The surface this binder covers on its target, a bacterial deaminase, includes an acidic helix and the loop leading into it, a patch of aromatic side chains, and a loop rich in lysine and glycine. The binder is a 68-residue minibinder with three helices. Every structure and binding effect described here is computed, and however plausible, none has been measured.

The target's sequence: MPYYTSRSSTVKPYVICHMMPSVDGRLRTERWNVSERAHQEYERTANTYDADAWLSGRKTMEEFASGHWKGRSRRGGKRLPRTDWVAPDAQRPGQSFGICLDPNGKLAWKSNKVGGDPLIQVLGEDVPEGYLTFLRGKGISYIFAGKKGAELNLRTVLDKLRRKFGIKQLMLEGGGETNGTFIHQGLVDELSLLVTPVADGAPGEPALFDVASVKPKKAIAHLRLKSVRKIATGMVWLKYRVQHNGRRAA

The starting binder: MQRIRSKLQYQLGREVIEKRLDFEEAKKLVKEFFEKMHLNSDNEAKIESTAKNLYDMAQHELERRRRR

Backbone model:
Amino acid sequence: MPYYTSRSSTVKPYVICHMMPSVDGRLRTERWNVSERAHQEYERTANTYDADAWLSGRKTMEEFASGHWKGRSRRGGKRLPRTDWVAPDAQRPGQSFGICLDPNGKLAWKSNKVGGDPLIQVLGEDVPEGYLTFLRGKGISYIFAGKKGAELNLRTVLDKLRRKFGIKQLMLEGGGETNGTFIHQGLVDELSLLVTPVADGAPGEPALFDVASVKPKKAIAHLRLKSVRKIATGMVWLKYRVQHNGRRAA
Amino acid sequence: MQRIRSKLQYQLGREVIEKRLDFEEAKKLVKEFFEKMHLNSDNEAKIESTAKNLYDMAQHELERRRRR
């Protein structure tokens, strides 16, 4: 039997961080006025992957949600098991999922979809039972991925997404803190970057990777170039393989 | 999130550009997009700011095409 030393990469989805940063690594496109064709290239290049889902952090997803959930735990109601829940119609063939990291159960939704994709909420262990009732009432799937309220175990998230939803390829689409957390923990397999011909420079704006509390030496990910292509609208499409498992602490 | 924004900017941007829609027409398209895509269509401030970004991008692209 062949021996494999990188077995950890076979138990989770393949994670692609797909973004269209400015040349200086900014992420918010609203000020740029790049053409609709540049946005078409983002979708076209994303569609060259067979991604089963896209994932963003709570702050990023908040722009699409219906505000914050303001309910309270219901007194005397049916108690829900505090276990993962897959909504009955969440597993339609050919559908991708929209995944929200919401460890504190803050977001309210009016639908069980976001951007046309079935929603999955990723929760910490301490979210109120009323929030679980709310999610079930909307038909929104949820998984638990932490022992401590606000902190998520991202490896557990990826394992559950693979096992419970069949997600084999996951597109990581920011924000910068979520991207940074994934890459610092060695959970990103590939970078797919459409470098956009804009020099942004705006102070305080989100960067491609933001890790506020991690020692820089442990945060460094090394990359191997897979391809470079000039594409329409002056964009450069860079693909990198993220090196992990072969790097030991120095 | 970028995927939803890029879809909006491409799909609706094409329509605003091709039909030369004004801002109020662009805003109506954005509201309809929010409804269709299961986004918060009651957030009028977000719809207006999104429509402004869309409209500005479309006008910039129309100007760019005229200079060629």

Each mutant is built from the best design so far, called the reference, and compared with it. Residues belong to the binder unless marked as the target's.

## K7R/Q9R/E61R

Does K7R/Q9R/E61R gain affinity? No, predicted affinity falls sharply. The arginines at 7, 9 and 61 form salt bridges with the target's E43, E30 and E36, respectively. However, position 7 loses its backbone hydrogen bond to target E43, and M1 loses its own to target S56. Exposed charge pairs may be poor compensation.

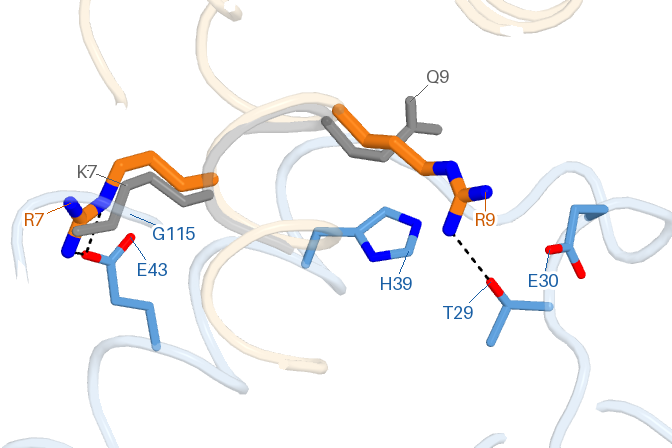
Q9R and K7R near target T29, E30, H39 and E43, with old side chains gray, new ones orange and target residues blue. Throughout, dashed lines are the polar contacts of just the one model drawn; the discussion ignores those that don't recur across predictions.

## M1N/S6F/H38W

After M1N/S6F/H38W, how well does the binder bind? Far less well, by prediction, and it has no reliable placement. In the reference, M1 rests against target T60, E63 and F64, while S6 hydrogen-bonds to target H39. A polar residue at 1 or bulky rings at 6 and 38 could each spoil the fit.

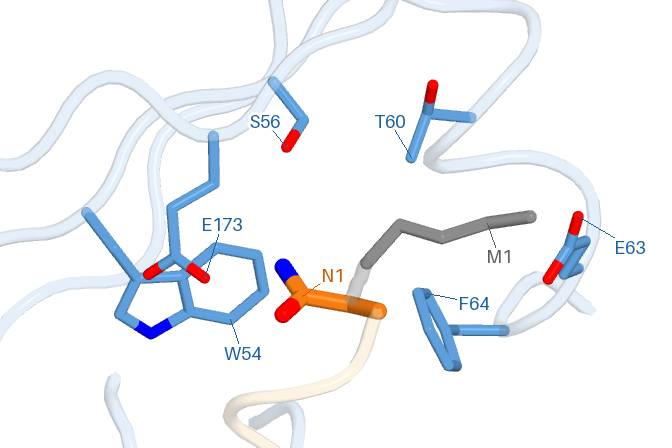
M1N with target W54, T60, E63 and F64.

## Q11E/H38D

True or false: would Q11E/H38D outperform the reference? True, it is predicted to bind better and becomes the reference. H38 lay against target S111 and K113, and D38 keeps the K113 contact. A negative charge plausibly suits this lysine-bearing loop. Position 11 makes no lasting contact before or after, though its contribution cannot be excluded.

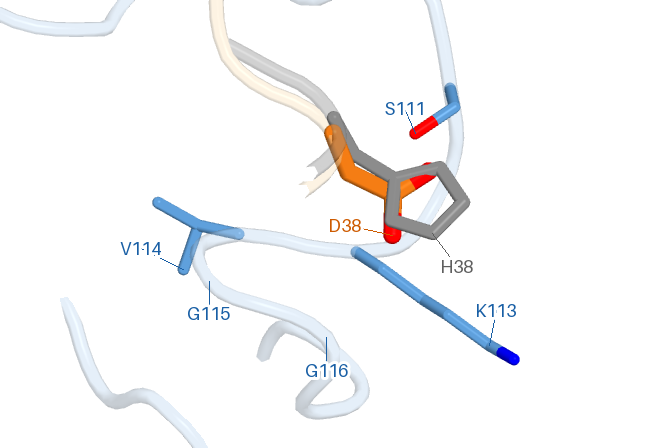
H38D beside target S111, K113 and V114.

## Q9M/S49E/D56S

Which way does affinity move with Q9M/S49E/D56S? Upward in the prediction, so all three carry forward. Where D56 only grazed target N33, the new serine hydrogen-bonds to it, which may help. M9 lies against target H39 as the glutamine did, and position 49 still has no steady partner.

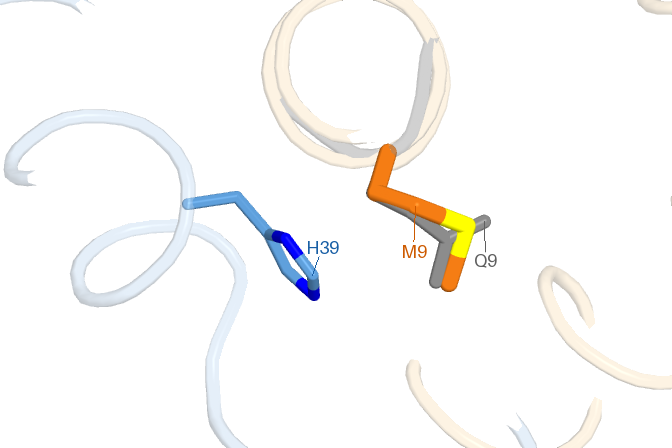
Q9M beside target H39.

## K7E/D38E/R65E

How does K7E/D38E/R65E alter the interaction? The modelled interaction is greatly diminished. R65E removes a salt bridge to target E36, and K7E puts an acid near target E43, albeit with a backbone hydrogen bond. E38 gains a hydrogen bond to target S111, but two charge reversals facing an acidic helix likely outweigh it.

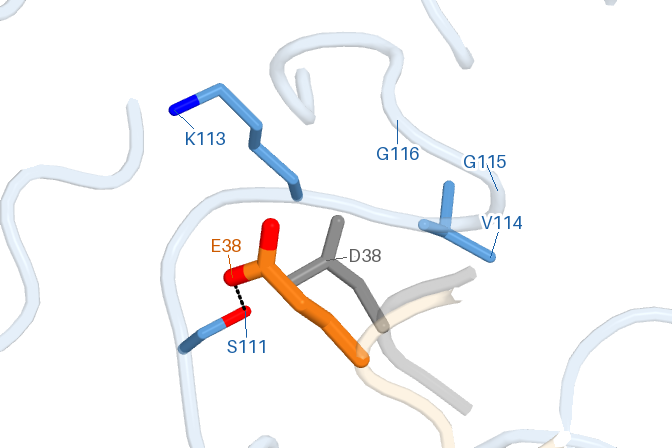
D38E with target S111, K113 and G116.

## S6G/K46M/H60Q

Is it true that S6G/K46M/H60Q would impair recognition? Yes, predicted recognition suffers badly. Glycine lacks the hydroxyl that bonded to target H39 and tends to loosen helices. M46 still touches target E63 but cannot form the salt bridge, and Q60 only brushes target N33. New hydrogen bonds from Q2 apparently do not compensate.

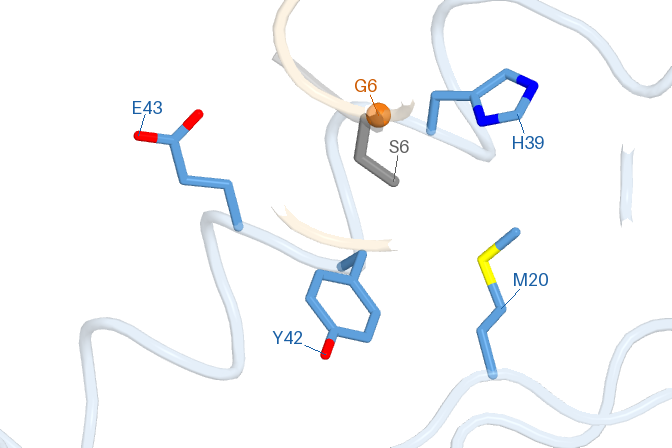
S6G near target H39 and Y42.

## R3T/R5F

Is R3T/R5F a gain-of-affinity pair? Yes, predicted affinity improves, and this becomes the reference. R3 leaned on target Y42 and E173, whereas T3 hydrogen-bonds to target E173 through both backbone and side chain. F5 gives up a salt bridge to target E63 and hardly reaches target T29 and E30. Threonine looks the likelier contributor, but neither substitution is tested alone.

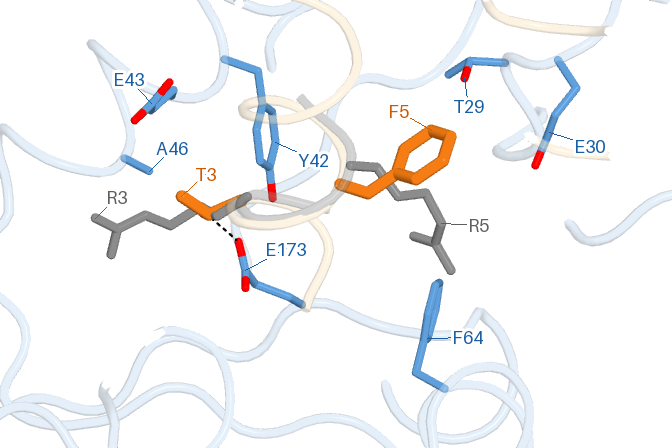
R3T and R5F with target T29, E30, Y42 and E173.

## Q2R/S6N/E61I

How well does Q2R/S6N/E61I bind? It is expected to bind far worse, with no dependable pose. In the reference, Q2 sits against target Y42 and E173, and S6 against target H39 and Y42. Larger side chains may crowd these sites, although the effect of I61 cannot be separated out.

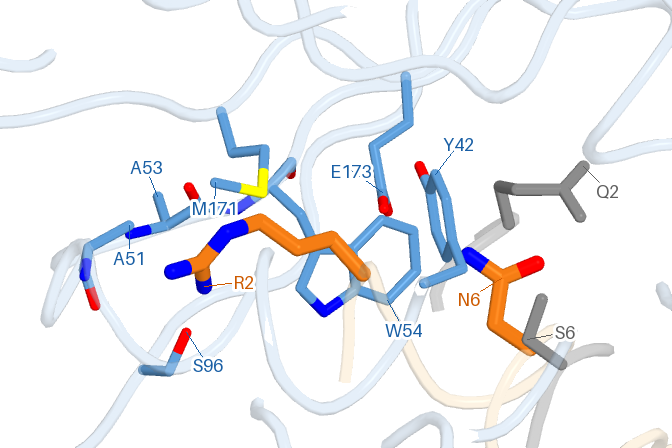
Q2R and S6N overlaid on the reference pose, with target Y42, W54 and E173.

## Y10N/D38K

True or false: would Y10N/D38K beat the reference? False, predicted binding is far worse and the placement uncertain. Y10 spans target E36, H39 and Q40, hydrogen-bonding to the last, and asparagine is probably too small to replace it. K38 also brings positive charge to a position beside target K113.

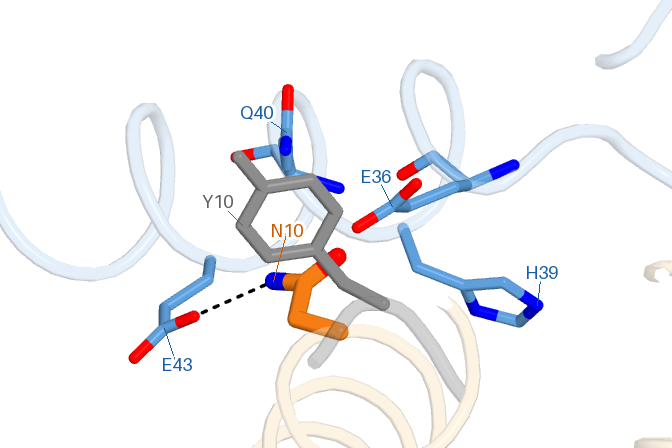
Y10N with target E36, H39 and Q40.

## K7A/F34L

Where does K7A/F34L take affinity? Steeply downward in the prediction, which finds no convincing pose. Alanine cannot keep K7's salt bridge to target E43, and leucine removes the aromatic ring that met target F64. Either loss could matter.

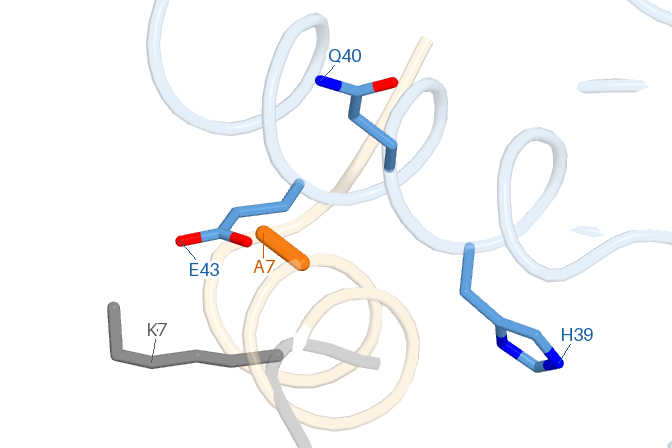
K7A overlaid on the reference pose, with target H39, Q40 and E43.

## I4L/M57Y/H60Q

What does I4L/M57Y/H60Q do to the interaction? It weakens it greatly in the model. Position 4 leaves target W54 and V114 for target E63 and F64, suggesting that side-chain shape matters here. Y57 and Q60 hydrogen-bond to target E36 and N33, respectively, but position 57's backbone bond to target N33 and R65's salt bridge disappear.

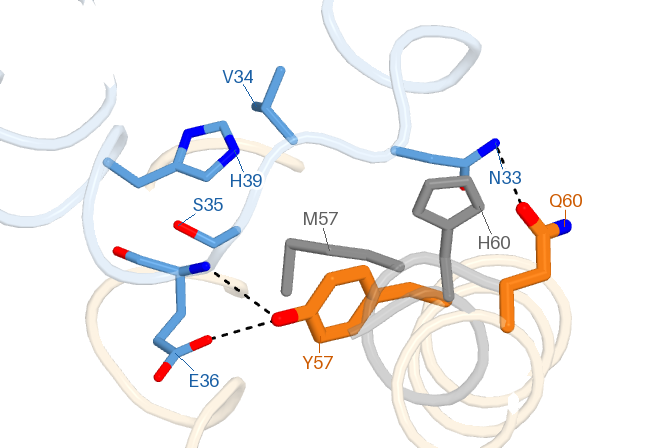
M57Y and H60Q with target N33, S35 and E36.

## Q2E/E61Q

Would Q2E/E61Q impair recognition? Yes, predicted binding is weaker. Q61 removes a like-charge pairing with target E36 and bonds to the backbone of target N33. E2 keeps the glutamine's contacts but sets an acid against target E173. That repulsion may explain the decline, as may the loss of T3's backbone bond to target E173 and S6's bond to target H39.

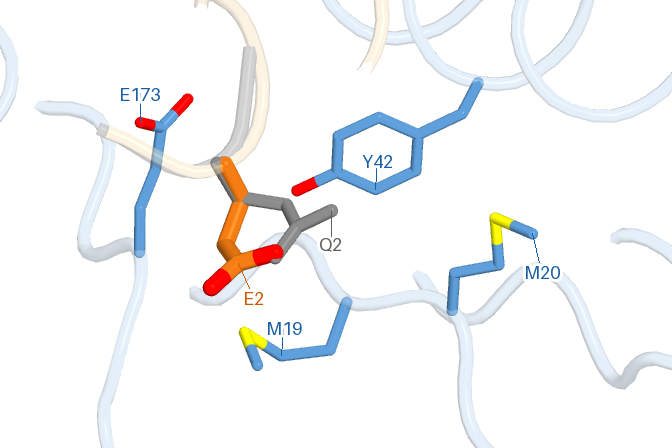
Q2E beside target Y42 and E173.

## R14F/S56A/E61Y

Does R14F/S56A/E61Y raise affinity? No, computed affinity drops heavily, and no trustworthy pose emerges. R14F removes a positive side chain from beside target E36, and S56A deletes the hydroxyl that bonded to target N33. Any relief from removing E61's charge seems insufficient.

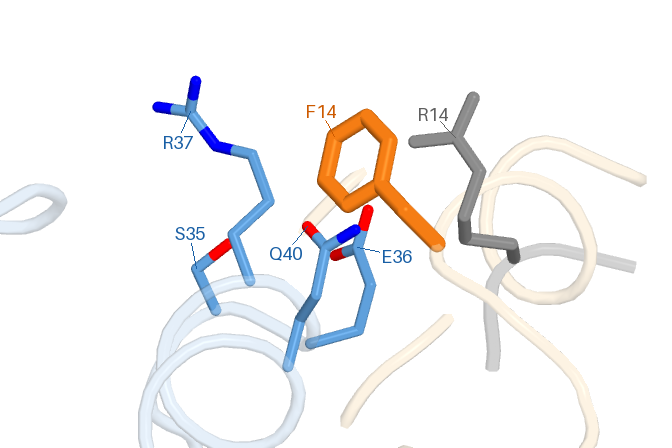
R14F overlaid on the reference pose, with target E36, R37 and Q40.

## N53K/M57R

After N53K/M57R, how well does the binder hold on? Far less well, the model suggests, and its position is unresolved. N53 and M57 touch target E30 and E36 in the reference, so positive charges look attractive. The old contacts do not explain the drop, though long charged side chains may fit poorly.

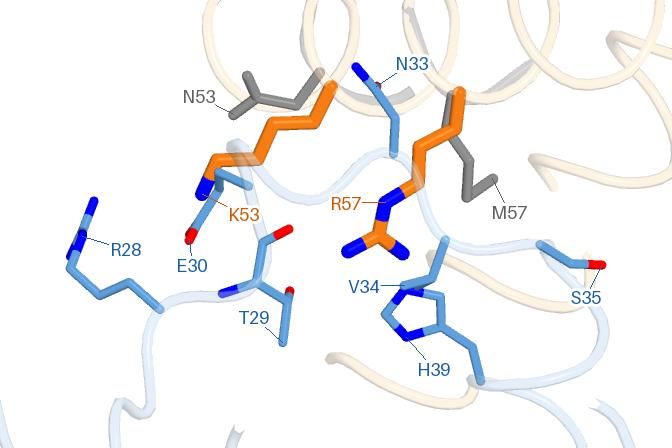
M57R and N53K overlaid on the reference pose, with target R28, E30 and N33.

## K7H/K46N/E61N

True or false: would K7H/K46N/E61N bind better than the reference? False, it is predicted to fall far behind, without a settled pose. The lysines that paired with target E43 and E63 are both gone. Asparagine and a mostly neutral histidine probably lack the charge and reach to stand in.

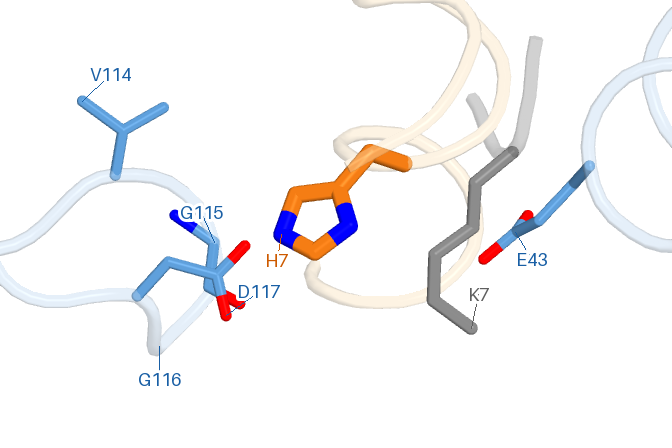
K7H with target E43, V114 and G115.

## S6G/L39F/K46R

In which direction does S6G/L39F/K46R move affinity? Far downward, by prediction. F39 adds a contact with target V114 and R46 keeps the salt bridge to target E63, but G6 again loses the bond to target H39. The binder shifts, and M1 parts from target W54, M61 and F64, possibly because the larger F39 competes for space.

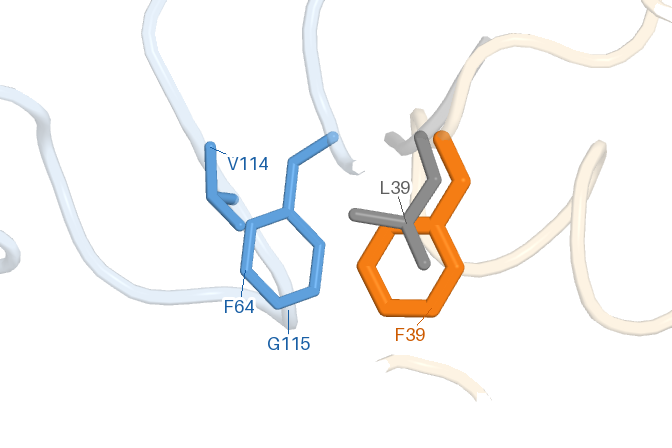
L39F beside target F64, V114 and G115.

## M57H/R64Q

How does M57H/R64Q change the interaction? The predicted interaction is much weaker. H57 keeps the backbone bond to target N33 and adds a hydrogen bond to target E36. Yet positions 56, 60 and 64 all lose their hold on target N33, suggesting that the third helix sits less well on this loop.

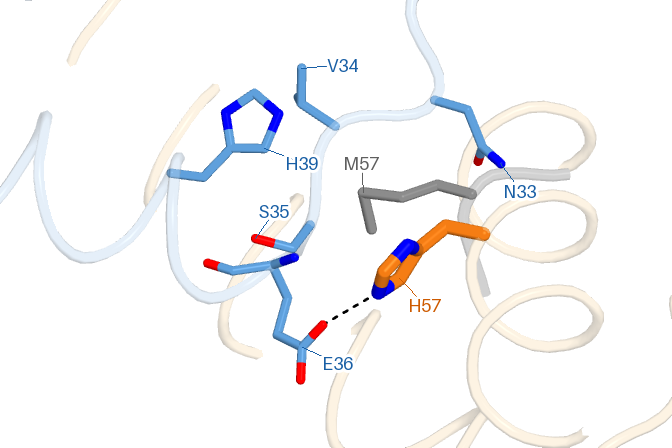
M57H with target N33, S35 and E36.

## M1I/D38A

Is it true that M1I/D38A would impair recognition? Yes, modelled binding declines. I1 retains hydrophobic contacts with target W54, M61 and F64, but loses target T60 and the backbone bond to target S56. A38 only skims the loop that aspartate rested on. Both substitutions may loosen the fit.

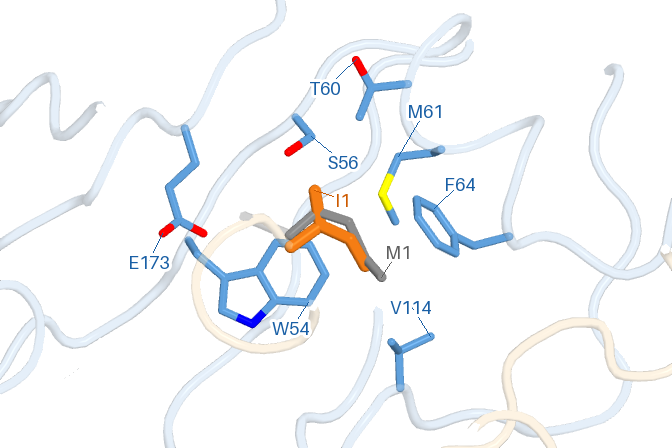
M1I with target W54, S56, T60, M61 and F64.

## What the predictions favor

The best design is the R3T/R5F mutant, whose full set of substitutions is R3T/R5F/Q9M/Q11E/H38D/S49E/D56S. It is predicted to bind far better than the start, with a confidently modelled interface.

Its sequence: MQTIFSKLMYELGREVIEKRLDFEEAKKLVKEFFEKMDLNSDNEAKIEETAKNLYSMAQHELERRRRR

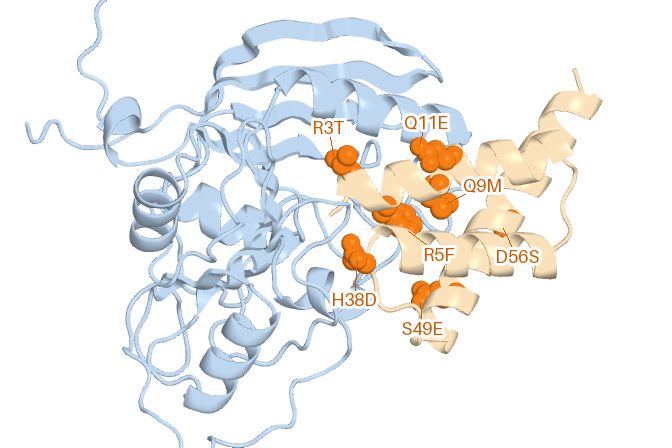
The final complex, with the target pale blue, the binder pale orange and side chains that differ from the start as orange spheres.

Because substitutions always come in groups, preferences at single positions are inferences. At the N-terminus, the predictions favor hydrophobic M1 and I4 against the patch around target W54, with neutral, polar Q2 and T3 bonding to target E173. Along the target's acidic helix, they favor a small hydroxyl at 6, lysine at 7 and tyrosine at 10.

In the binder's middle, F34 and L39 cover target F64, and aspartate at 38 appears to suit the loop around target K113. Backbone bonds from M37 and N40, and D42's salt bridge to target K110, are present but untested. The third helix does best with K46 paired to target E63, R65 paired to target E36, and S56, M57, H60 and R64 gathered around target N33.

The predictions argue against replacing S6, K7, K46 or M57, since every mutant that does so fares far worse. They also discourage an acid at 2 and added bulk at 38 or 39. Even E61, despite its nearness to target E36, is never replaced in a mutant that improves. On this surface, a new charge pair or hydrogen bond seems useful mainly when the existing anchors stay seated.